Reshaping a minibinder against a Serratia antirestriction protein

The target is an antirestriction protein from Serratia: MVNLVNDEDRLSFWLQHFGDIPQWLHLESPIFSWLNLLCKDYHGDYWKFYTLSNGGAFIIPSAEGEYTLFNALNGNSATVGHEAAGIIACLITYSHHACRTECDAIMRIID

The starting minibinder, which serves as the first template: QFSFLFKFLKEIFEEIIDYFKSTDDPEEARKFLEELIKKYSPPISLPLKLLELFFEYSGKNPGKIADVLEKFIKLLY

Here is the predicted structure of the unmutated complex.
Amino acid sequence: MVNLVNDEDRLSFWLQHFGDIPQWLHLESPIFSWLNLLCKDYHGDYWKFYTLSNGGAFIIPSAEGEYTLFNALNGNSATVGHEAAGIIACLITYSHHACRTECDAIMRIID
Amino acid sequence: QFSFLFKFLKEIFEEIIDYFKSTDDPEEARKFLEELIKKYSPPISLPLKLLELFFEYSGKNPGKIADVLEKFIKLLY
């Protein structure tokens, strides 16, 4: 069952659901930064936090409507709704985090 | 090293896209994701758990998962 998280529980949210993930404290802020980077017209928003009863979490910007995401490095764009925009930002963040912490776990030089 | 692991994740996501486009059965789609999550340990399973959460949020709609992954791949790769 998917549940909306109370704003007052936001700090405990990341620890509760991702406490066993290395560097979990670094999960939230990059999500916002990625949407700011990809969406020119996005200027900040209140985000809704969702969990499943079996653990895990994602966040979605509250402003409904279309988000045009653009990656200047490859020139590709996609127009999506606010839910997909949030999920894409989470996917980027979670995927980058997984790769970075997996590299750290196998003791590789990071540069 | 980042590009190797990031490219590895792309291949997993493409496998999910192909399967979710070919199935109409939400329970089979859910099982597919759960088997992938079991196959990979944290932190590699982290984005897979996100897709499982979104699948439940979307009303167990495999098409929505495939669509968001296609757009993610288009934007990032």

All structures here are computer models, and every binding outcome is predicted from them rather than measured.

What does Phe6Lys do in the binder's first helix?

Prediction: The modelled interaction is about as strong as before. Phenylalanine rests against the target's Cys99, whereas lysine only grazes it, so this contact seems to contribute little.

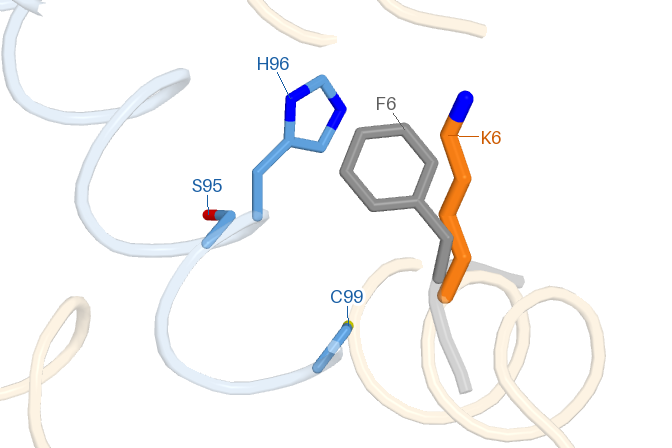
Phe6Lys, with the old side chain in gray, the new one in orange and the target's Ser95, His96 and Cys99 in blue. Dashes in these pictures mark polar contacts in a single prediction; the text counts only contacts that most of the models share.

How does the template respond to Pro43Met+Leu75Phe?

Prediction: The variant is expected to bind more weakly. In helix 3, methionine exchanges proline's contacts with target Ala98, Thr101 and Glu102 for Ile106. In helix 4, phenylalanine reaches target Leu38 and Phe70 but leaves Ala78 and Ile88. Either shift could be responsible.

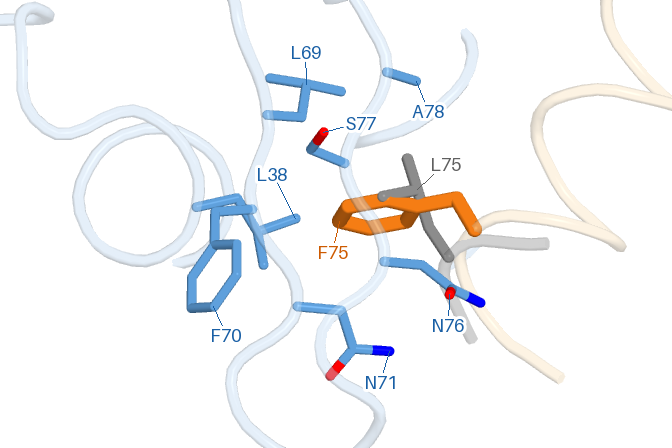
Leu75Phe among target residues including Leu38, Leu69, Phe70 and Ala78.

What about an acidic side chain in helix 1, Phe6Glu?

Prediction: It ranks level with the template. Glutamate lies against target Cys99, as phenylalanine does. With either charge tolerated, binder position 6 appears not to need an aromatic ring.

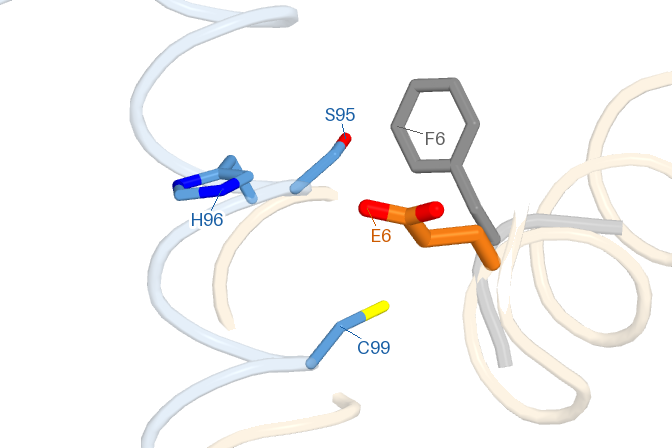
Phe6Glu beside the target's Ser95, His96 and Cys99.

Where does Gln1Asn+Leu50Ala+Val68Ile+Lys74Phe rank?

Prediction: Computed binding is essentially unchanged, and the template stays. Alanine keeps target Tyr94 but gives up leucine's contacts with Phe58, Cys90 and Leu91. Asparagine leaves target Cys103, isoleucine retains only Ala84, and phenylalanine lacks lysine's hydrogen bond to the target's Ser77 backbone. The contacts do not explain why these losses cost so little.

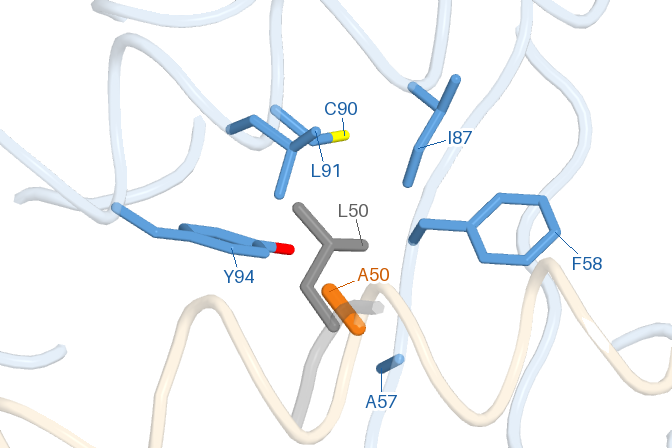
Leu50Ala facing the target's Phe58, Cys90, Leu91 and Tyr94.

What follows from Pro42Ala+Ile44Val+Phe72Val+Leu75Phe?

Prediction: The modelled interaction gets much weaker. Binder positions 42 and 44 nearly lose touch with target Ile21 and Glu102, respectively. Valine at 72 trades target Ile92 for Ile88, and position 75 loses its backbone hydrogen bond to target Asn74. Leu75Phe again appears in a weaker variant, but its own share is unknown.

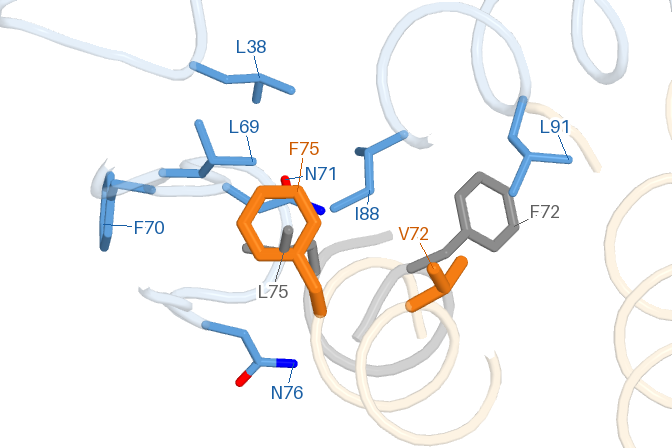
Leu75Phe and Phe72Val near the target's Leu69, Asn71, Ile88 and Leu91.

How does Leu50Met+Leu75Lys fare?

Prediction: The pair is computed to be unfavorable. Methionine covers much the same surface as leucine at 50. Lysine at 75, however, loses target Leu69, Ser77 and Ile88, along with backbone hydrogen bonds to Asn71 and Asn74. A charge may suit this largely nonpolar site poorly, though the mutations are not separated.

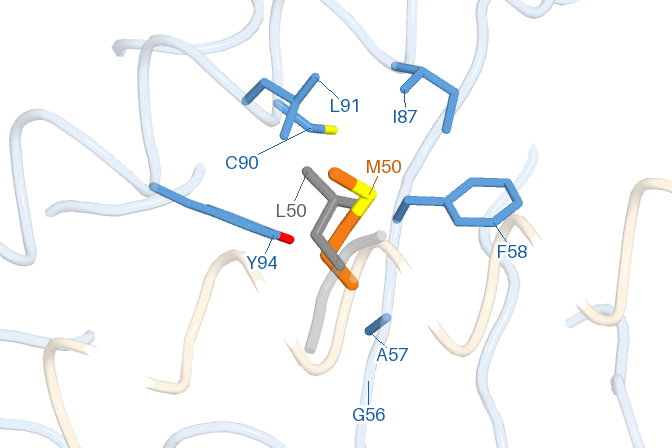
Leu50Met against the target's Phe58, Ile87, Leu91 and Tyr94.

What happens with Leu46Lys+Phe72Leu?

Prediction: This variant is predicted to bind more tightly and becomes the template. Leucine at 46 touches target Phe18 and Tyr94. Lysine keeps Phe18 and adds packing with target Ile21, a hydrogen bond to the His17 backbone and a salt bridge with Asp20. Leucine at 72 preserves the contacts with target Leu91 and Ile92. The new polar bonds are a plausible cause, although neither mutation is tested alone.

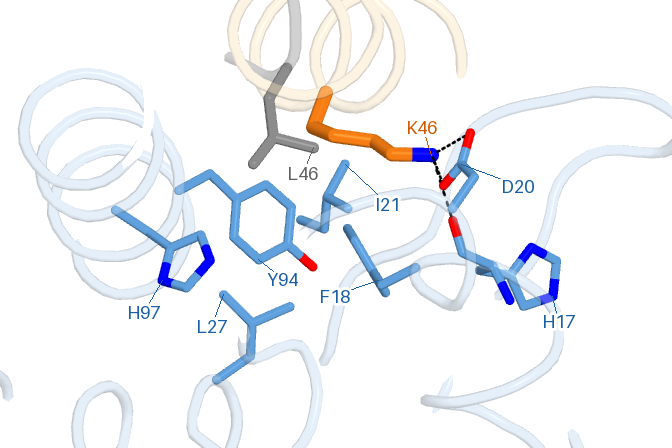
Leu46Lys with the target's His17, Phe18, Asp20 and Ile21.

What is the effect of Val68Phe in helix 4?

Prediction: The variant ranks lower. Valine sits against target Ala84, Ile87 and Ile88, while phenylalanine keeps only Ile88 and extends to Leu91. The ring is probably too bulky to settle well against this target helix.

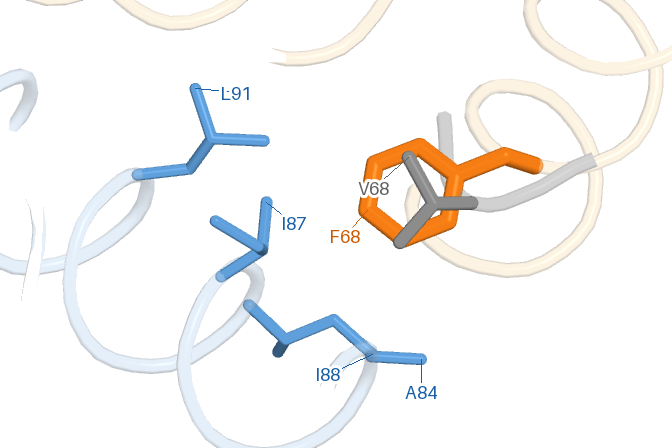
Val68Phe alongside the target's Ala84, Ile87, Ile88 and Leu91.

And Leu53Ala in helix 3?

Prediction: The modelled interaction gets stronger, and the mutation joins the template. Leucine spreads over target strand residues including Val2, Tyr50, Thr51 and Ala57, whereas alanine retains just Leu52, Gly56 and Phe58. Binder Tyr57 now reaches target Val2. A methyl group may let the helix sit more comfortably on these strands, despite touching less of them.

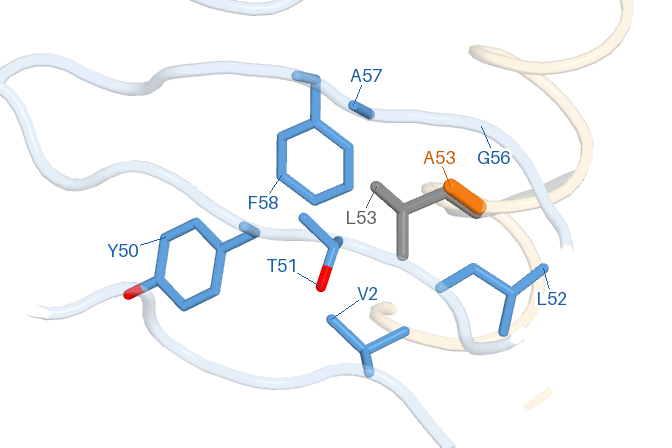
Leu53Ala over the target's Tyr50, Leu52, Gly56 and Phe58.

How does Leu51Phe+Tyr57Lys+Val68Ile+Glu70Val compare?

Prediction: It is expected to bind more weakly. Lysine replaces tyrosine's hydrogen bond to target Glu83 with a salt bridge but loses Ile60. Isoleucine loses target Ile88, phenylalanine stays on Leu91, and binder position 70 remains off the interface. No single cause can be assigned, but a new salt bridge evidently does not guarantee a gain.

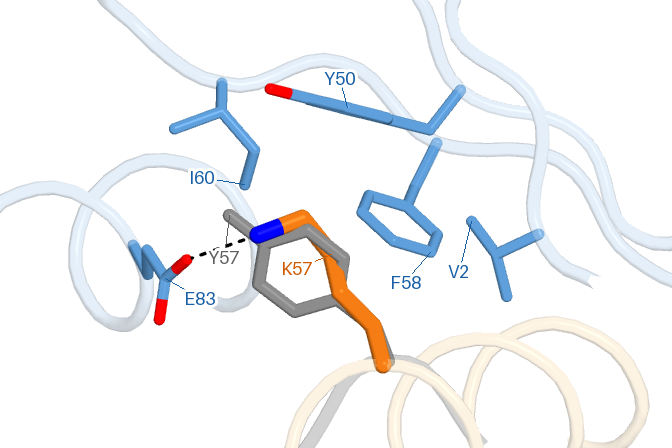
Tyr57Lys near the target's Tyr50, Phe58, Ile60 and Glu83.

What comes of Pro42Lys+Leu50Ala+Leu76Tyr+Tyr77Phe?

Prediction: The set is computed to be favorable, and all of it enters the template. Lysine adds a salt bridge to target Asp20, which proline merely touches. Alanine again keeps only target Tyr94. Tyrosine at 76 retains target Ile92, reaches Trp34 and hydrogen bonds to His96, while a backbone bond to Asn74 disappears. Binder position 77 stays marginal. Several of these changes could contribute.

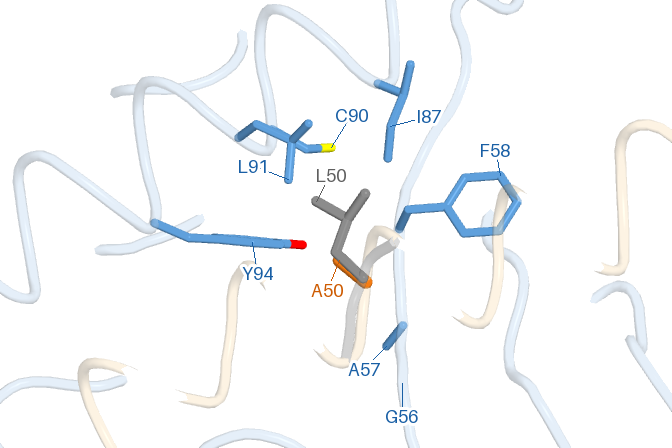
Leu50Ala beside the target's Phe58, Ile87, Leu91 and Tyr94.

What does the reversal Ala50Leu do on its own?

Prediction: The modelled interaction weakens. Leucine regains target Phe58, Ile87, Cys90 and Leu91, but binder Phe54 loses target Phe58 and Glu83. This isolates a preference for alanine in the current template, perhaps because a larger side chain keeps its neighbor from seating well.

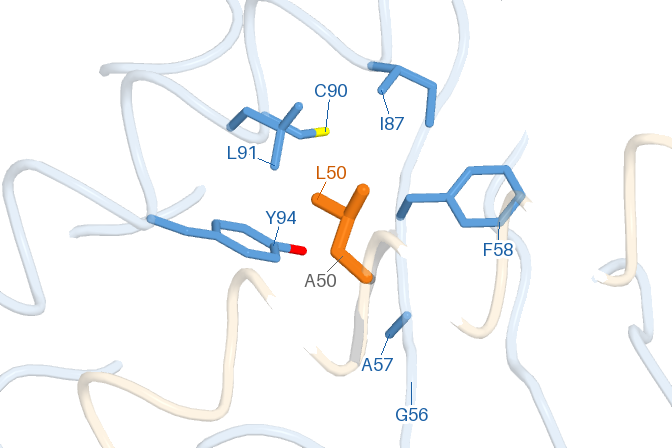
Ala50Leu with the target's Phe58, Ile87, Cys90, Leu91 and Tyr94.

Where does Gln1Asn+Ala50Asp+Val68Phe+Leu69Val land?

Prediction: It ranks far lower. Where alanine touches only target Tyr94, aspartate also meets Phe58 and Leu91, and burying a charge among such residues is likely to be costly. Val68Phe, already unfavorable alone in an earlier template, adds bulk against target Ala84, Ile87 and Leu91. Binder positions 1 and 69 lose only faint contacts.

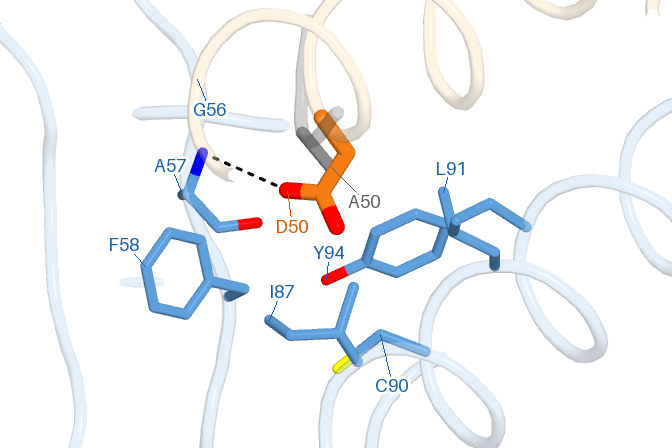
Ala50Asp amid the target's Phe58, Leu91 and Tyr94.

What results from Leu5Met+Pro47Ile+Glu52Ile+Tyr57Lys?

Prediction: Computed binding holds roughly steady, so the template is kept. Methionine loses target Cys103, isoleucine at 47 adds target Ser95, and isoleucine at 52 loosens the contact with target Leu52. Lysine preserves tyrosine's packing and forms a salt bridge with target Glu83. These mutations may each be mild, or they may cancel.

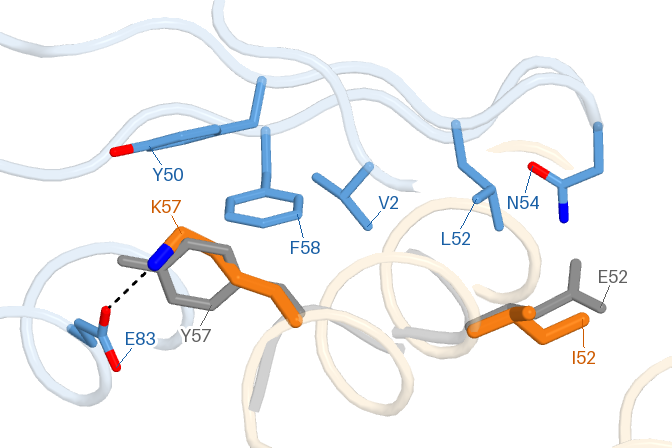
Tyr57Lys and Glu52Ile near the target's Tyr50, Leu52, Phe58 and Glu83.

How does Lys42Tyr+Leu51Tyr turn out?

Prediction: Much weaker binding is expected. Tyrosine at 42 touches target Asp20 and Ile21 but cannot form lysine's salt bridge, and binder Lys46 loses its own bridge to Asp20 too. Tyrosine at 51 stays on target Leu91 while bringing extra bulk and a hydroxyl. The lost charge pairing is a likely cause, though position 51 may share the blame.

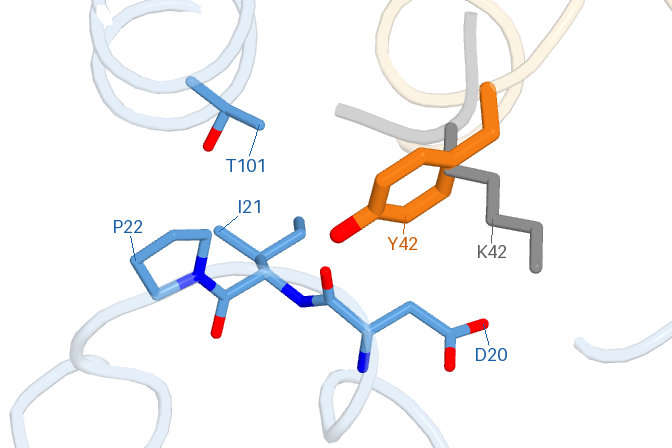
Lys42Tyr next to the target's Asp20, Ile21 and Pro22.

What does Ala53Ile do?

Prediction: It is computed to be strongly unfavorable. Isoleucine keeps alanine's partners and adds target Thr51 and Ala57. Since leucine also ranks below alanine here, the surface around target Gly56 seems to leave room for only a small side chain.

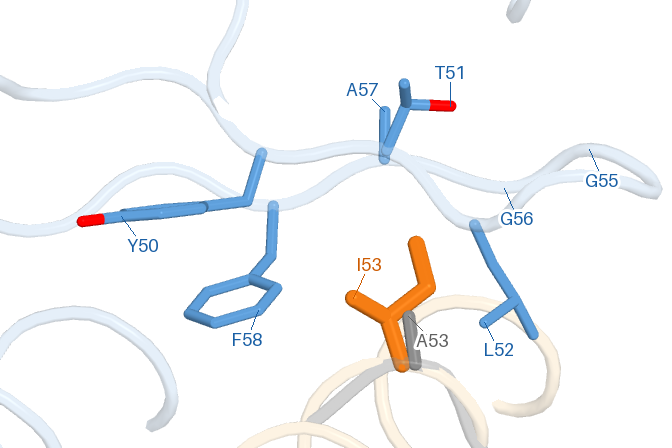
Ala53Ile against the target's Thr51, Leu52, Gly56, Ala57 and Phe58.

The best design overall carries Pro42Lys+Leu46Lys+Leu50Ala+Leu53Ala+Phe72Leu+Leu76Tyr+Tyr77Phe. It ranks far higher than the start, and its interface is modelled with confidence.

Its sequence: QFSFLFKFLKEIFEEIIDYFKSTDDPEEARKFLEELIKKYSKPISKPLKALEAFFEYSGKNPGKIADVLEKLIKLYF

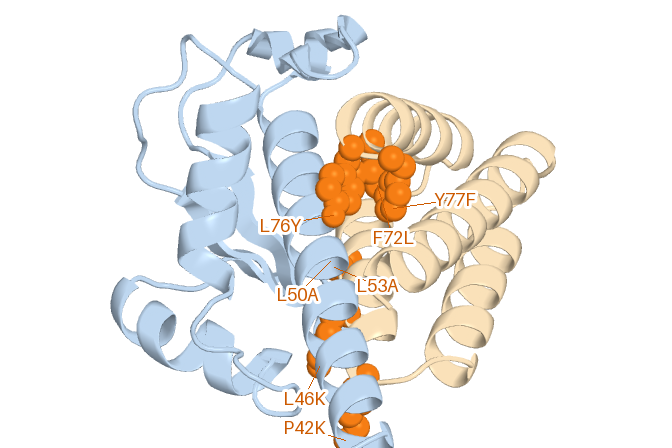
The final complex, with the target in pale blue, the binder in pale orange and side chains that differ from the start as orange spheres.

What does this target want from a binder?

The predictions favor an interface carried mainly by binder helices 3 and 4. The clearest preference, supported by single mutations, is for alanine at 50 and 53, facing target Tyr94 and the strands around Gly56. Nearby, binder Phe54 and Tyr57 cover target Phe58, although the former is never varied and the latter can be lysine in one neutral combination.

From grouped mutations, the predictions also favor lysines at 42 and 46 to pair with target Asp20, leucine at 72 against target Leu91 and Ile92, and tyrosine at 76 beside target Trp34 and His96. Binder Leu75 is worth keeping, since every variant replacing it ranks lower, while position 6 accepts either charge. The models argue against bulk at 50 and 53, phenylalanine at 68 and, less certainly, charge at 50 or 75 and loss of the salt bridges to target Asp20.